Target, an EVE domain protein from Marine Group I: MAAKTKNHYILVGDRKTWNISLREHVWGFSEKTKGFWTNCQIGDLVAFYVTSPMKKIIGFGIIDQKFENDDLLWTDEKLQKSAIWKYRINLKILHVQNNWRKGISPPKEIILNQGRKKFLLLCFIL

Starting nanobody, numbered sequentially along the chain rather than by an antibody scheme: EVQLVESGGGLVQAGGSLRLFCAASGFTVSSYPMAWLRQAPGKRREWVALIFPLGIAFYADSVKDRFTISRDNAKNTVSLQMNSLKPEDTAIYFCARFSGGEFDLWGQGTQVTVSS

Modelled complex:
Amino acid sequence: MAAKTKNHYILVGDRKTWNISLREHVWGFSEKTKGFWTNCQIGDLVAFYVTSPMKKIIGFGIIDQKFENDDLLWTDEKLQKSAIWKYRINLKILHVQNNWRKGISPPKEIILNQGRKKFLLLCFIL
Amino acid sequence: EVQLVESGGGLVQAGGSLRLFCAASGFTVSSYPMAWLRQAPGKRREWVALIFPLGIAFYADSVKDRFTISRDNAKNTVSLQMNSLKPEDTAIYFCARFSGGEFDLWGQGTQVTVSS
Repeated sequence: MAAKTKNHYILVGDRKTWNISLREHVWGFSEKTKGFWTNCQIGDLVAFYVTSPMKKIIGFGIIDQKFENDDLLWTDEKLQKSAIWKYRINLKILHVQNNWRKGISPPKEIILNQGRKKFLLLCFIL
Repeated sequence: EVQLVESGGGLVQAGGSLRLFCAASGFTVSSYPMAWLRQAPGKRREWVALIFPLGIAFYADSVKDRFTISRDNAKNTVSLQMNSLKPEDTAIYFCARFSGGEFDLWGQGTQVTVSS
């Protein structure tokens, strides 16, 4: 019997980004964060973190599909007329807090490395 | 082999508190997301609380601020502290392990009954 440990990720974005991602059930990675997209697996749990000023984890879900797509989806992509986050995942949303202000403040270790949280997840595996 | 066993259920008055325990054998609880779910009579099983390996915990809206999930790595247990209990918290409570995109291991459940 083989025990298999799945990775667990924190997905980091601002309020506008999360409004779109939760509506469309999609998250995206850039060329700089492609490493996370390459390493993540269908079935992995992900937490949803909203950046300043909110600074709350508002929910979690499961990676349900991985794909590449150049269609412009998020506000910054449409403003720049450029696919910024073309490495994508579908999210099976399991829980989202109704009032985001009542979400979870993440541990200080995660906050100190806030921004793109890919390195915290890689260090977690270590 | 691998097993989850819940305990600590019982009858309690509304407004009271109860602590549930989940003992794991055959695997390490800190290596998996662990959860409590519940099923009330005539209702579907619903998620109550989840704790990630790093200790980040989530709660259903109906129990947030009243319930606390925690983990004791030395005893290889997960617990659920339930405060300010309401009659609608009456249910069979299950401990479960999340792996491979699903809850793949379940205990047999422990009954919690909250009288008004």

All structures and binding outcomes here are predictions drawn from modeled interfaces, not measurements.

## Trial 1

Consider L50M+L54N+Y59K: relative to the starting design, predicted affinity is lowered. Before these CDR2 substitutions, the binder's Leu50 rests against target Phe60, the backbone of Tyr59 hydrogen-bonds to target His95, and Leu54 has no consistent partner. The variant cannot be placed reliably on the target, so its contacts are unknown and no single substitution can be blamed.

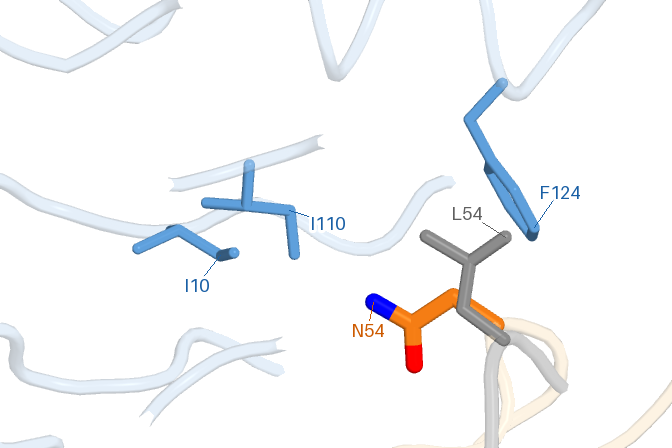
L54N, with the variant overlaid on the earlier pose, shows the old side chain in gray, the new one in orange, and target Ile10, Ile110 and Phe124 in blue. Throughout, dashed lines are the polar contacts of just the one model drawn; the text follows the consensus of the predictions, so the two can differ.

## Trial 2

The S31E+G101L variant's affinity is predicted to sink far below that of the best design so far. The binder's Ser31, in CDR1, makes no lasting contact, while Gly101, in CDR3, only grazes target Gly43 and Ile62. No dependable binding mode emerges for the variant. Leucine may crowd the site or restrict the loop, but the added charge at position 31 could also contribute.

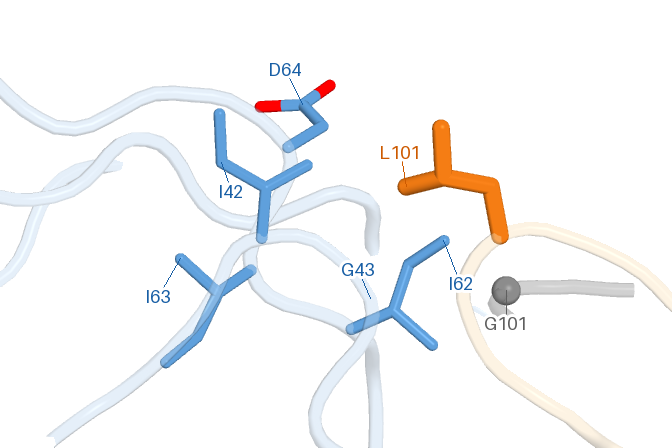
G101L is shown with target Ile42, Gly43 and Ile62.

## Trial 3

By the model's reckoning, F52M+A57T binds about as well as the best design so far. In CDR2, Phe52 lies against target His8 and Leu45, whereas Met52 retains only Leu45. Thr57 brushes target Ile104 just as alanine does, and the binder's Lys64 gains a hydrogen bond to target Gln97. Methionine's long, nonpolar side chain appears to be an adequate stand-in for the ring, but the pair is not kept.

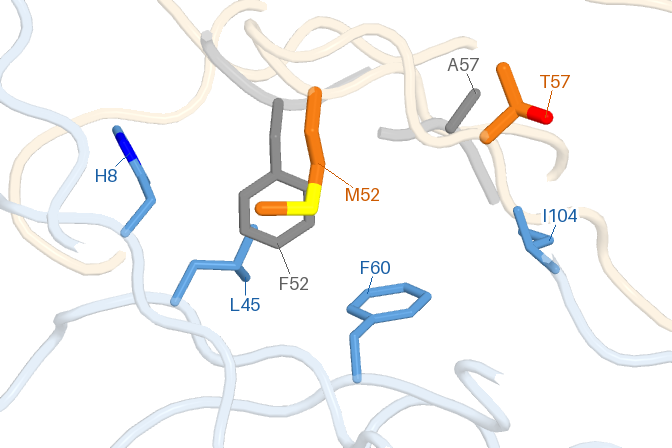
F52M+A57T is shown with target His8, Leu45, Phe60 and Ile104.

## Trial 4

Introduce F52N and the result is a large decline in predicted binding. The ring that meets target His8 and Leu45 gives way to a short polar amide, and the model no longer settles on an arrangement for the complex. This lone substitution suggests that binder position 52 needs nonpolar bulk, which methionine can supply and asparagine cannot.

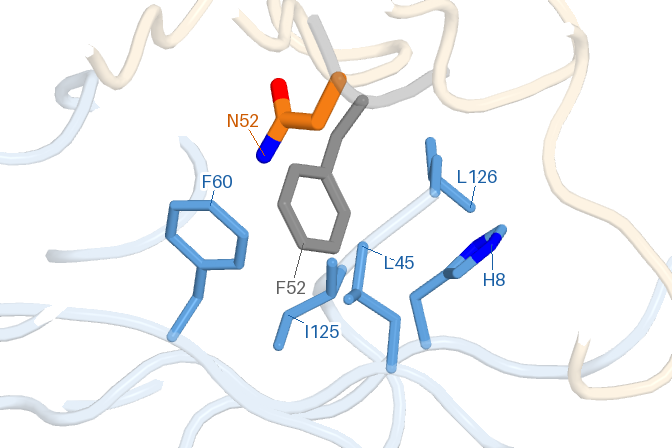
F52N is shown with target His8, Leu45 and Phe60.

## Trial 5

Consider P53S: against the best design so far, predicted affinity is essentially unchanged. The CDR2 proline leans on target His8, and serine hydrogen-bonds to that residue instead. The binder's Phe52 also reaches target Ala47, and Lys64 bonds to target Gln97. Histidine can accommodate either a nonpolar neighbor or a polar partner, so the exchange may simply be an even one. Pro53 stays.

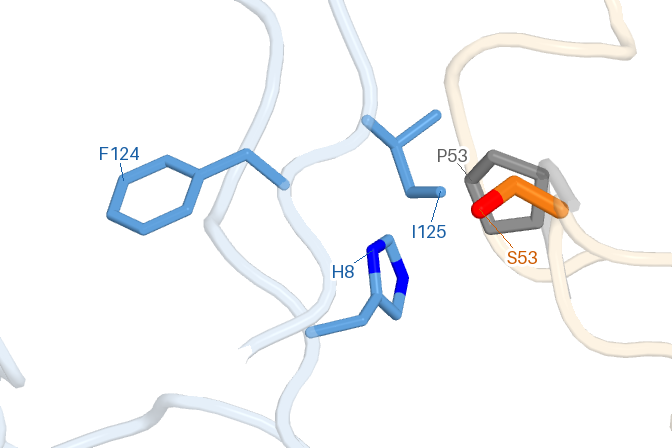
P53S is shown with target His8, Phe124 and Ile125.

## Trial 6

The affinity of F52P+P53V+G100A is expected to fall well below that of the best design so far. The binder gives up Phe52 and Pro53, both in contact with target His8, along with Gly100, a CDR3 residue with no regular partner. The variant's placement is uncertain. Lost bulk over target Leu45 and a reshaped CDR2 backbone are plausible causes, though neither is isolated.

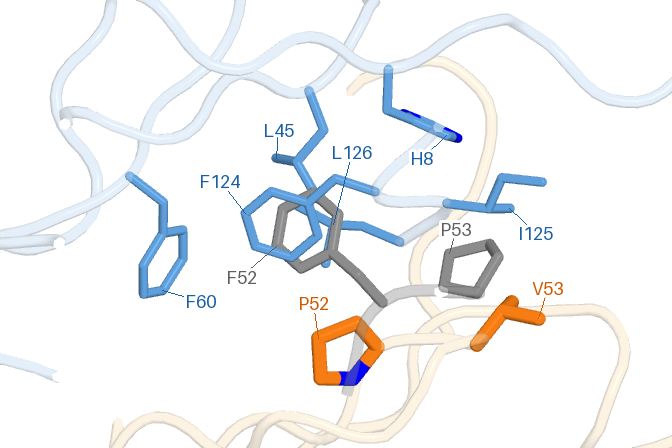
F52P+P53V is shown with target His8, Leu45 and Phe60.

## Trial 7

By the model's reckoning, F52Y+L54T+F58D is a much weaker binder than the best design so far, and its position on the target is unresolved. Beforehand, Phe52 meets target His8 and Leu45, Leu54 is largely unengaged, and Phe58 in CDR2 covers target Ile57, Gly59, Phe60 and Ile104. A carboxylate is poorly suited to that hydrophobic patch, making Asp58 a likely culprit, but the other two substitutions cannot be cleared.

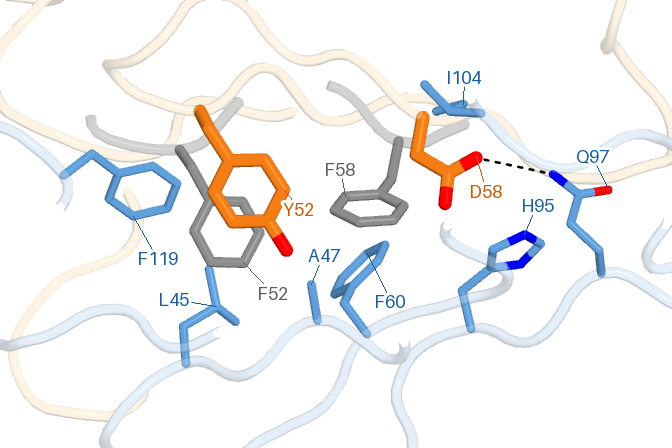
F58D+F52Y is shown with target Leu45, Phe60, His95 and Ile104.

## Trial 8

Introduce P33S+G101T and predicted binding declines. The binder's Pro33, in CDR1, sits against target His8 and Leu45, and Gly101 lightly touches target Gly43 and Ile62. The variant yields no trustworthy complex. Serine offers less nonpolar surface than proline, and threonine adds bulk where glycine may be needed; either could explain the loss.

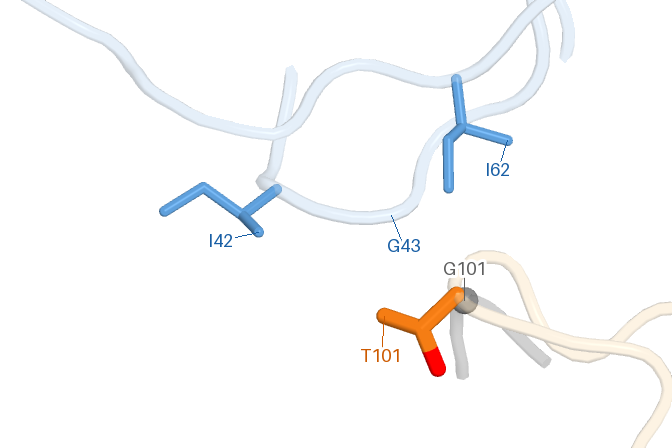
G101T is shown with target Ile42, Gly43 and Ile62.

## Trial 9

Consider P33T+F52W: relative to the best design so far, predicted affinity is raised. Thr33 keeps proline's contact with target Leu45 and replaces its packing against His8 with a hydrogen bond. Trp52 retains His8 and Leu45 and extends to target Val46, Ala47 and Phe60, although the binder's Asp61 loses its hydrogen bond to target Asn98.

The larger indole plausibly covers more of the hydrophobic strand surface, while threonine offers both a hydroxyl for histidine and a methyl for leucine. Their shares of the gain are unknown, and both are carried forward.

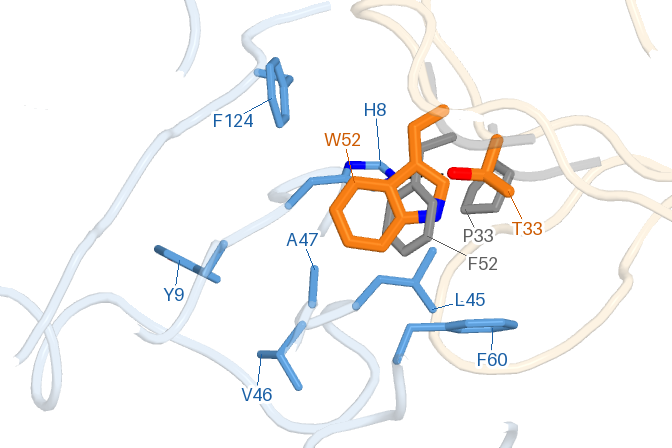
F52W+P33T is shown with target His8, Leu45, Val46, Ala47 and Phe60.

## Trial 10

The W52M+S99G+G100N variant's predicted affinity stays roughly level with that of the best design so far. Met52 keeps target His8 and Phe60 but gives up Leu45, Val46 and Ala47. In CDR3, Gly99 loses serine's faint contact with target Thr5, and Asn100 skims Gly43 but no longer Thr5. The thinner contacts do not explain the even result, and opposing effects may cancel. None of the three is adopted.

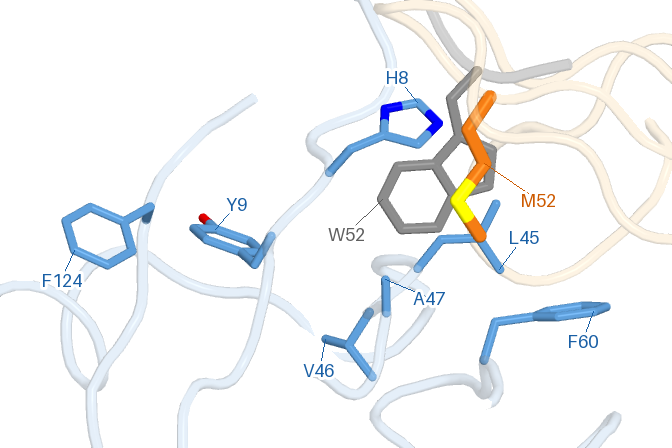
W52M is shown with target His8, Leu45, Val46, Ala47 and Phe60.

## Trial 11

By the model's reckoning, Y32H+L54F+G100R is a stronger binder than the best design so far. In CDR1, Tyr32 rests on target Lys6, whereas His32 only grazes His8. Leu54, which by now contacts target Ile110 and Phe124, becomes a phenylalanine lying against Leu126. Arg100 replaces glycine's marginal contacts with a hydrogen bond to target Gln41.

Arginine's reach suits that polar loop residue, and phenylalanine suits its nonpolar surroundings, but no substitution can be credited alone. All three are kept.

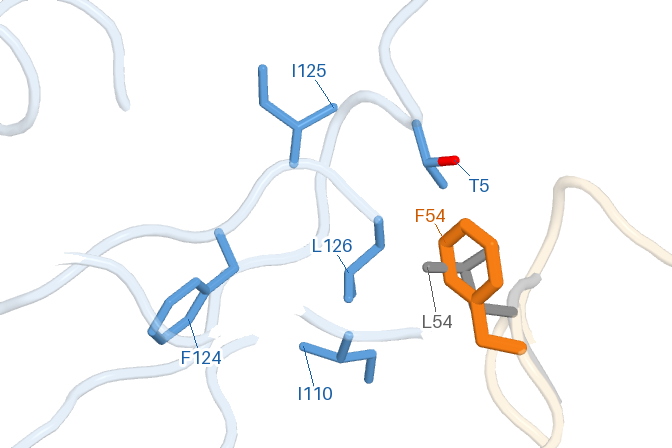
L54F is shown with target Ile110, Phe124 and Leu126.

## Trial 12

Introduce W52V+F54L+R100L and predicted binding drops steeply from the best design so far. The binder loses the indole spanning target His8, Leu45, Val46, Ala47, Phe60 and Leu126, the second ring on Leu126, and the hydrogen bond to Gln41. No credible complex is modeled. Valine is nonpolar but probably too short for position 52, although the three losses cannot be separated.

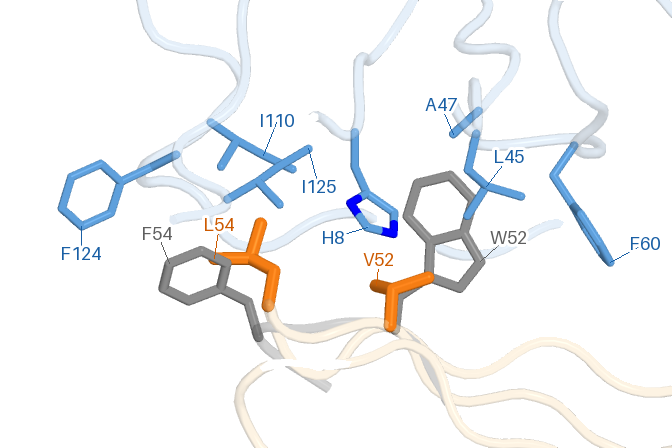
W52V+F54L is shown with target His8, Leu45, Phe60 and Ile110.

## Trial 13

Consider A57I: predicted affinity is about equal to that of the best design so far. Alanine and isoleucine alike make only glancing contact with target Ile104. Together with the earlier threonine, this suggests that the CDR2 side chain here has little target surface within reach. Ala57 remains.

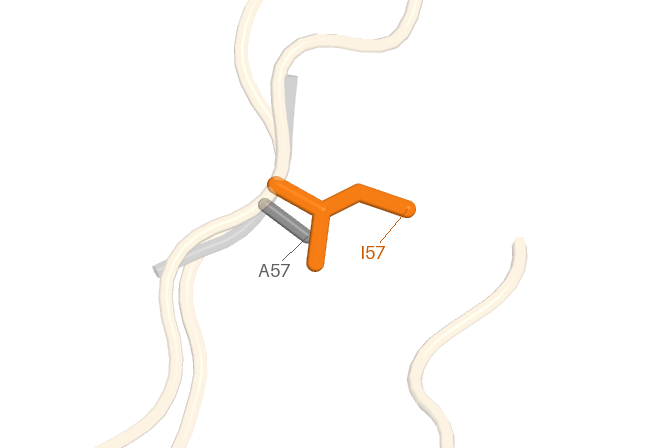
A57I is shown, with no target residue near enough to be drawn.

## Trial 14

The S99G variant's affinity is predicted to rise above that of the best design so far. The binder's Ser99 has no stable contact, and Gly99 only brushes target Gly43, but neighboring Arg100 now nestles against target Gln41 and Gly43. Glycine's backbone freedom may let CDR3 seat the arginine more closely. Such an indirect benefit could depend on context, since Gly99 brings no net gain alongside Met52 and Asn100 in trial 10. S99G is carried forward.

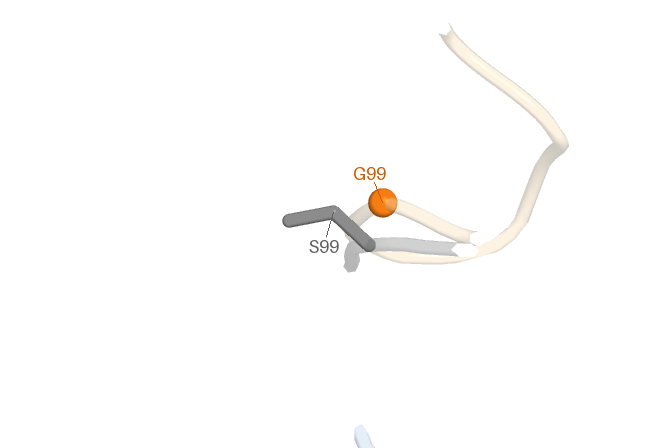
S99G is shown, with no target residue close enough to appear.

## Trial 15

By the model's reckoning, L50I+Y59D+F98Y is about as good a binder as the best design so far. Ile50 preserves the contact with target Phe60, and Asp59, like the tyrosine before it, only skims target His95. Tyr98 in CDR3 keeps target Leu45 and Ile62 and adds a hydrogen bond to the Gly43 backbone.

Elsewhere, the binder's Phe54 reaches target Glu109 and Phe58 reaches His95, while Lys64 loses its bond to the target's Lys102 backbone. With the nonpolar contacts preserved, the remaining gains and losses may balance. The variant is set aside.

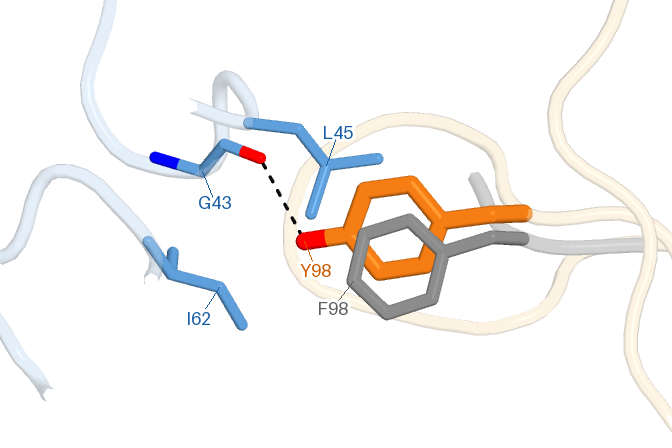
F98Y is shown with target Gly43, Leu45 and Ile62.

## Trial 16

Introduce T33D and predicted binding weakens relative to the best design so far. Asp33 keeps threonine's hydrogen bond to target His8 and its contact with Leu45, presses against His8, and forms a salt bridge with target Lys6. The binder's Tyr59 backbone, Asp61 and Phe98 backbone also gain hydrogen bonds, to target His95, Asn98 and Lys6 respectively.

However, the binder's Ile56 and Phe58 both lose target Ile57, and Lys64 loses its bond to the Lys102 backbone. The added polar contacts apparently do not repay these losses and the likely cost of desolvating a charge beside Leu45. Thr33 stays.

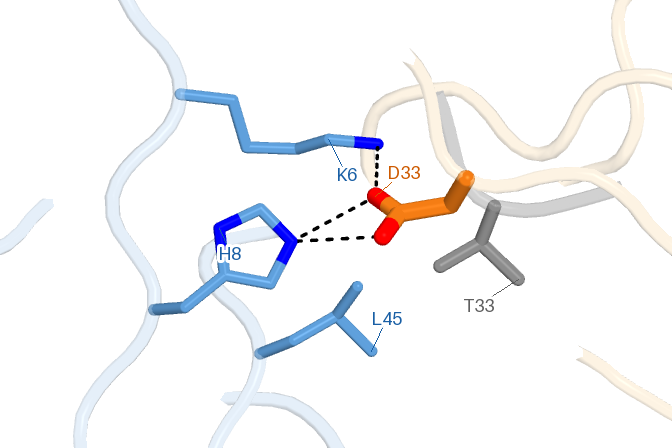
T33D is shown with target Lys6, His8 and Leu45.

## The resulting design

The overall best is the trial 14 design, carrying Y32H+P33T+F52W+L54F+S99G+G100R: EVQLVESGGGLVQAGGSLRLFCAASGFTVSSHTMAWLRQAPGKRREWVALIWPFGIAFYADSVKDRFTISRDNAKNTVSLQMNSLKPEDTAIYFCARFGRGEFDLWGQGTQVTVSS

It is predicted to bind far better than the starting nanobody, and its interface is modeled with confidence.

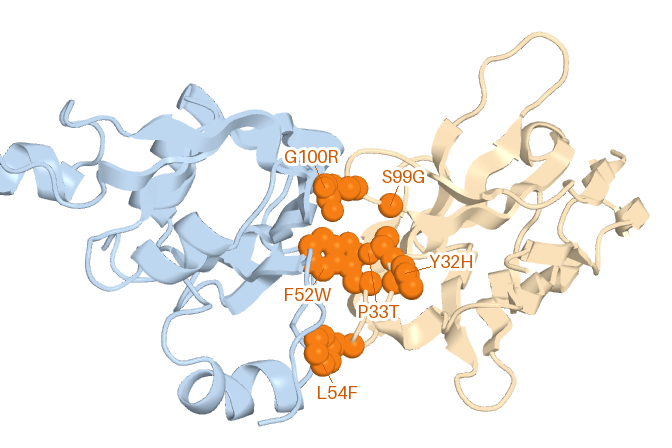
The whole final complex shows the target in pale blue, the binder in pale orange, and side chains that differ from the start as orange spheres.

The predictions favor broad nonpolar coverage of the target's strands. Binder position 52 needs a sizable hydrophobic side chain: tryptophan spans target His8, Leu45, Val46, Ala47 and Phe60, and methionine is tolerated in the combinations tried. Phe58 covers target Ile57, Gly59, Phe60 and Ile104. Around them, Trp47 and Leu50 meet target Phe60, Pro53 meets His8, Phe54 meets Ile110, Ile56 meets Ile57 and Pro107, and Phe98 meets Leu45 and Ile62.

Hydrogen bonds complete the favored interface: binder Thr33 to target His8, Lys64 to Gln97 and the Lys102 backbone, Arg100 to Gln41, and the Gly101 backbone to that of Gly43. Glycine at binder position 99 appears to help seat the arginine, while extra bulk at 57 brings no predicted gain.

The predictions argue most directly against asparagine at binder position 52 and aspartate at 33, even with its salt bridge. Less certainly, because these come only in combinations, they disfavor proline or valine at 52, aspartate at 58, and leucine or threonine in place of Gly101.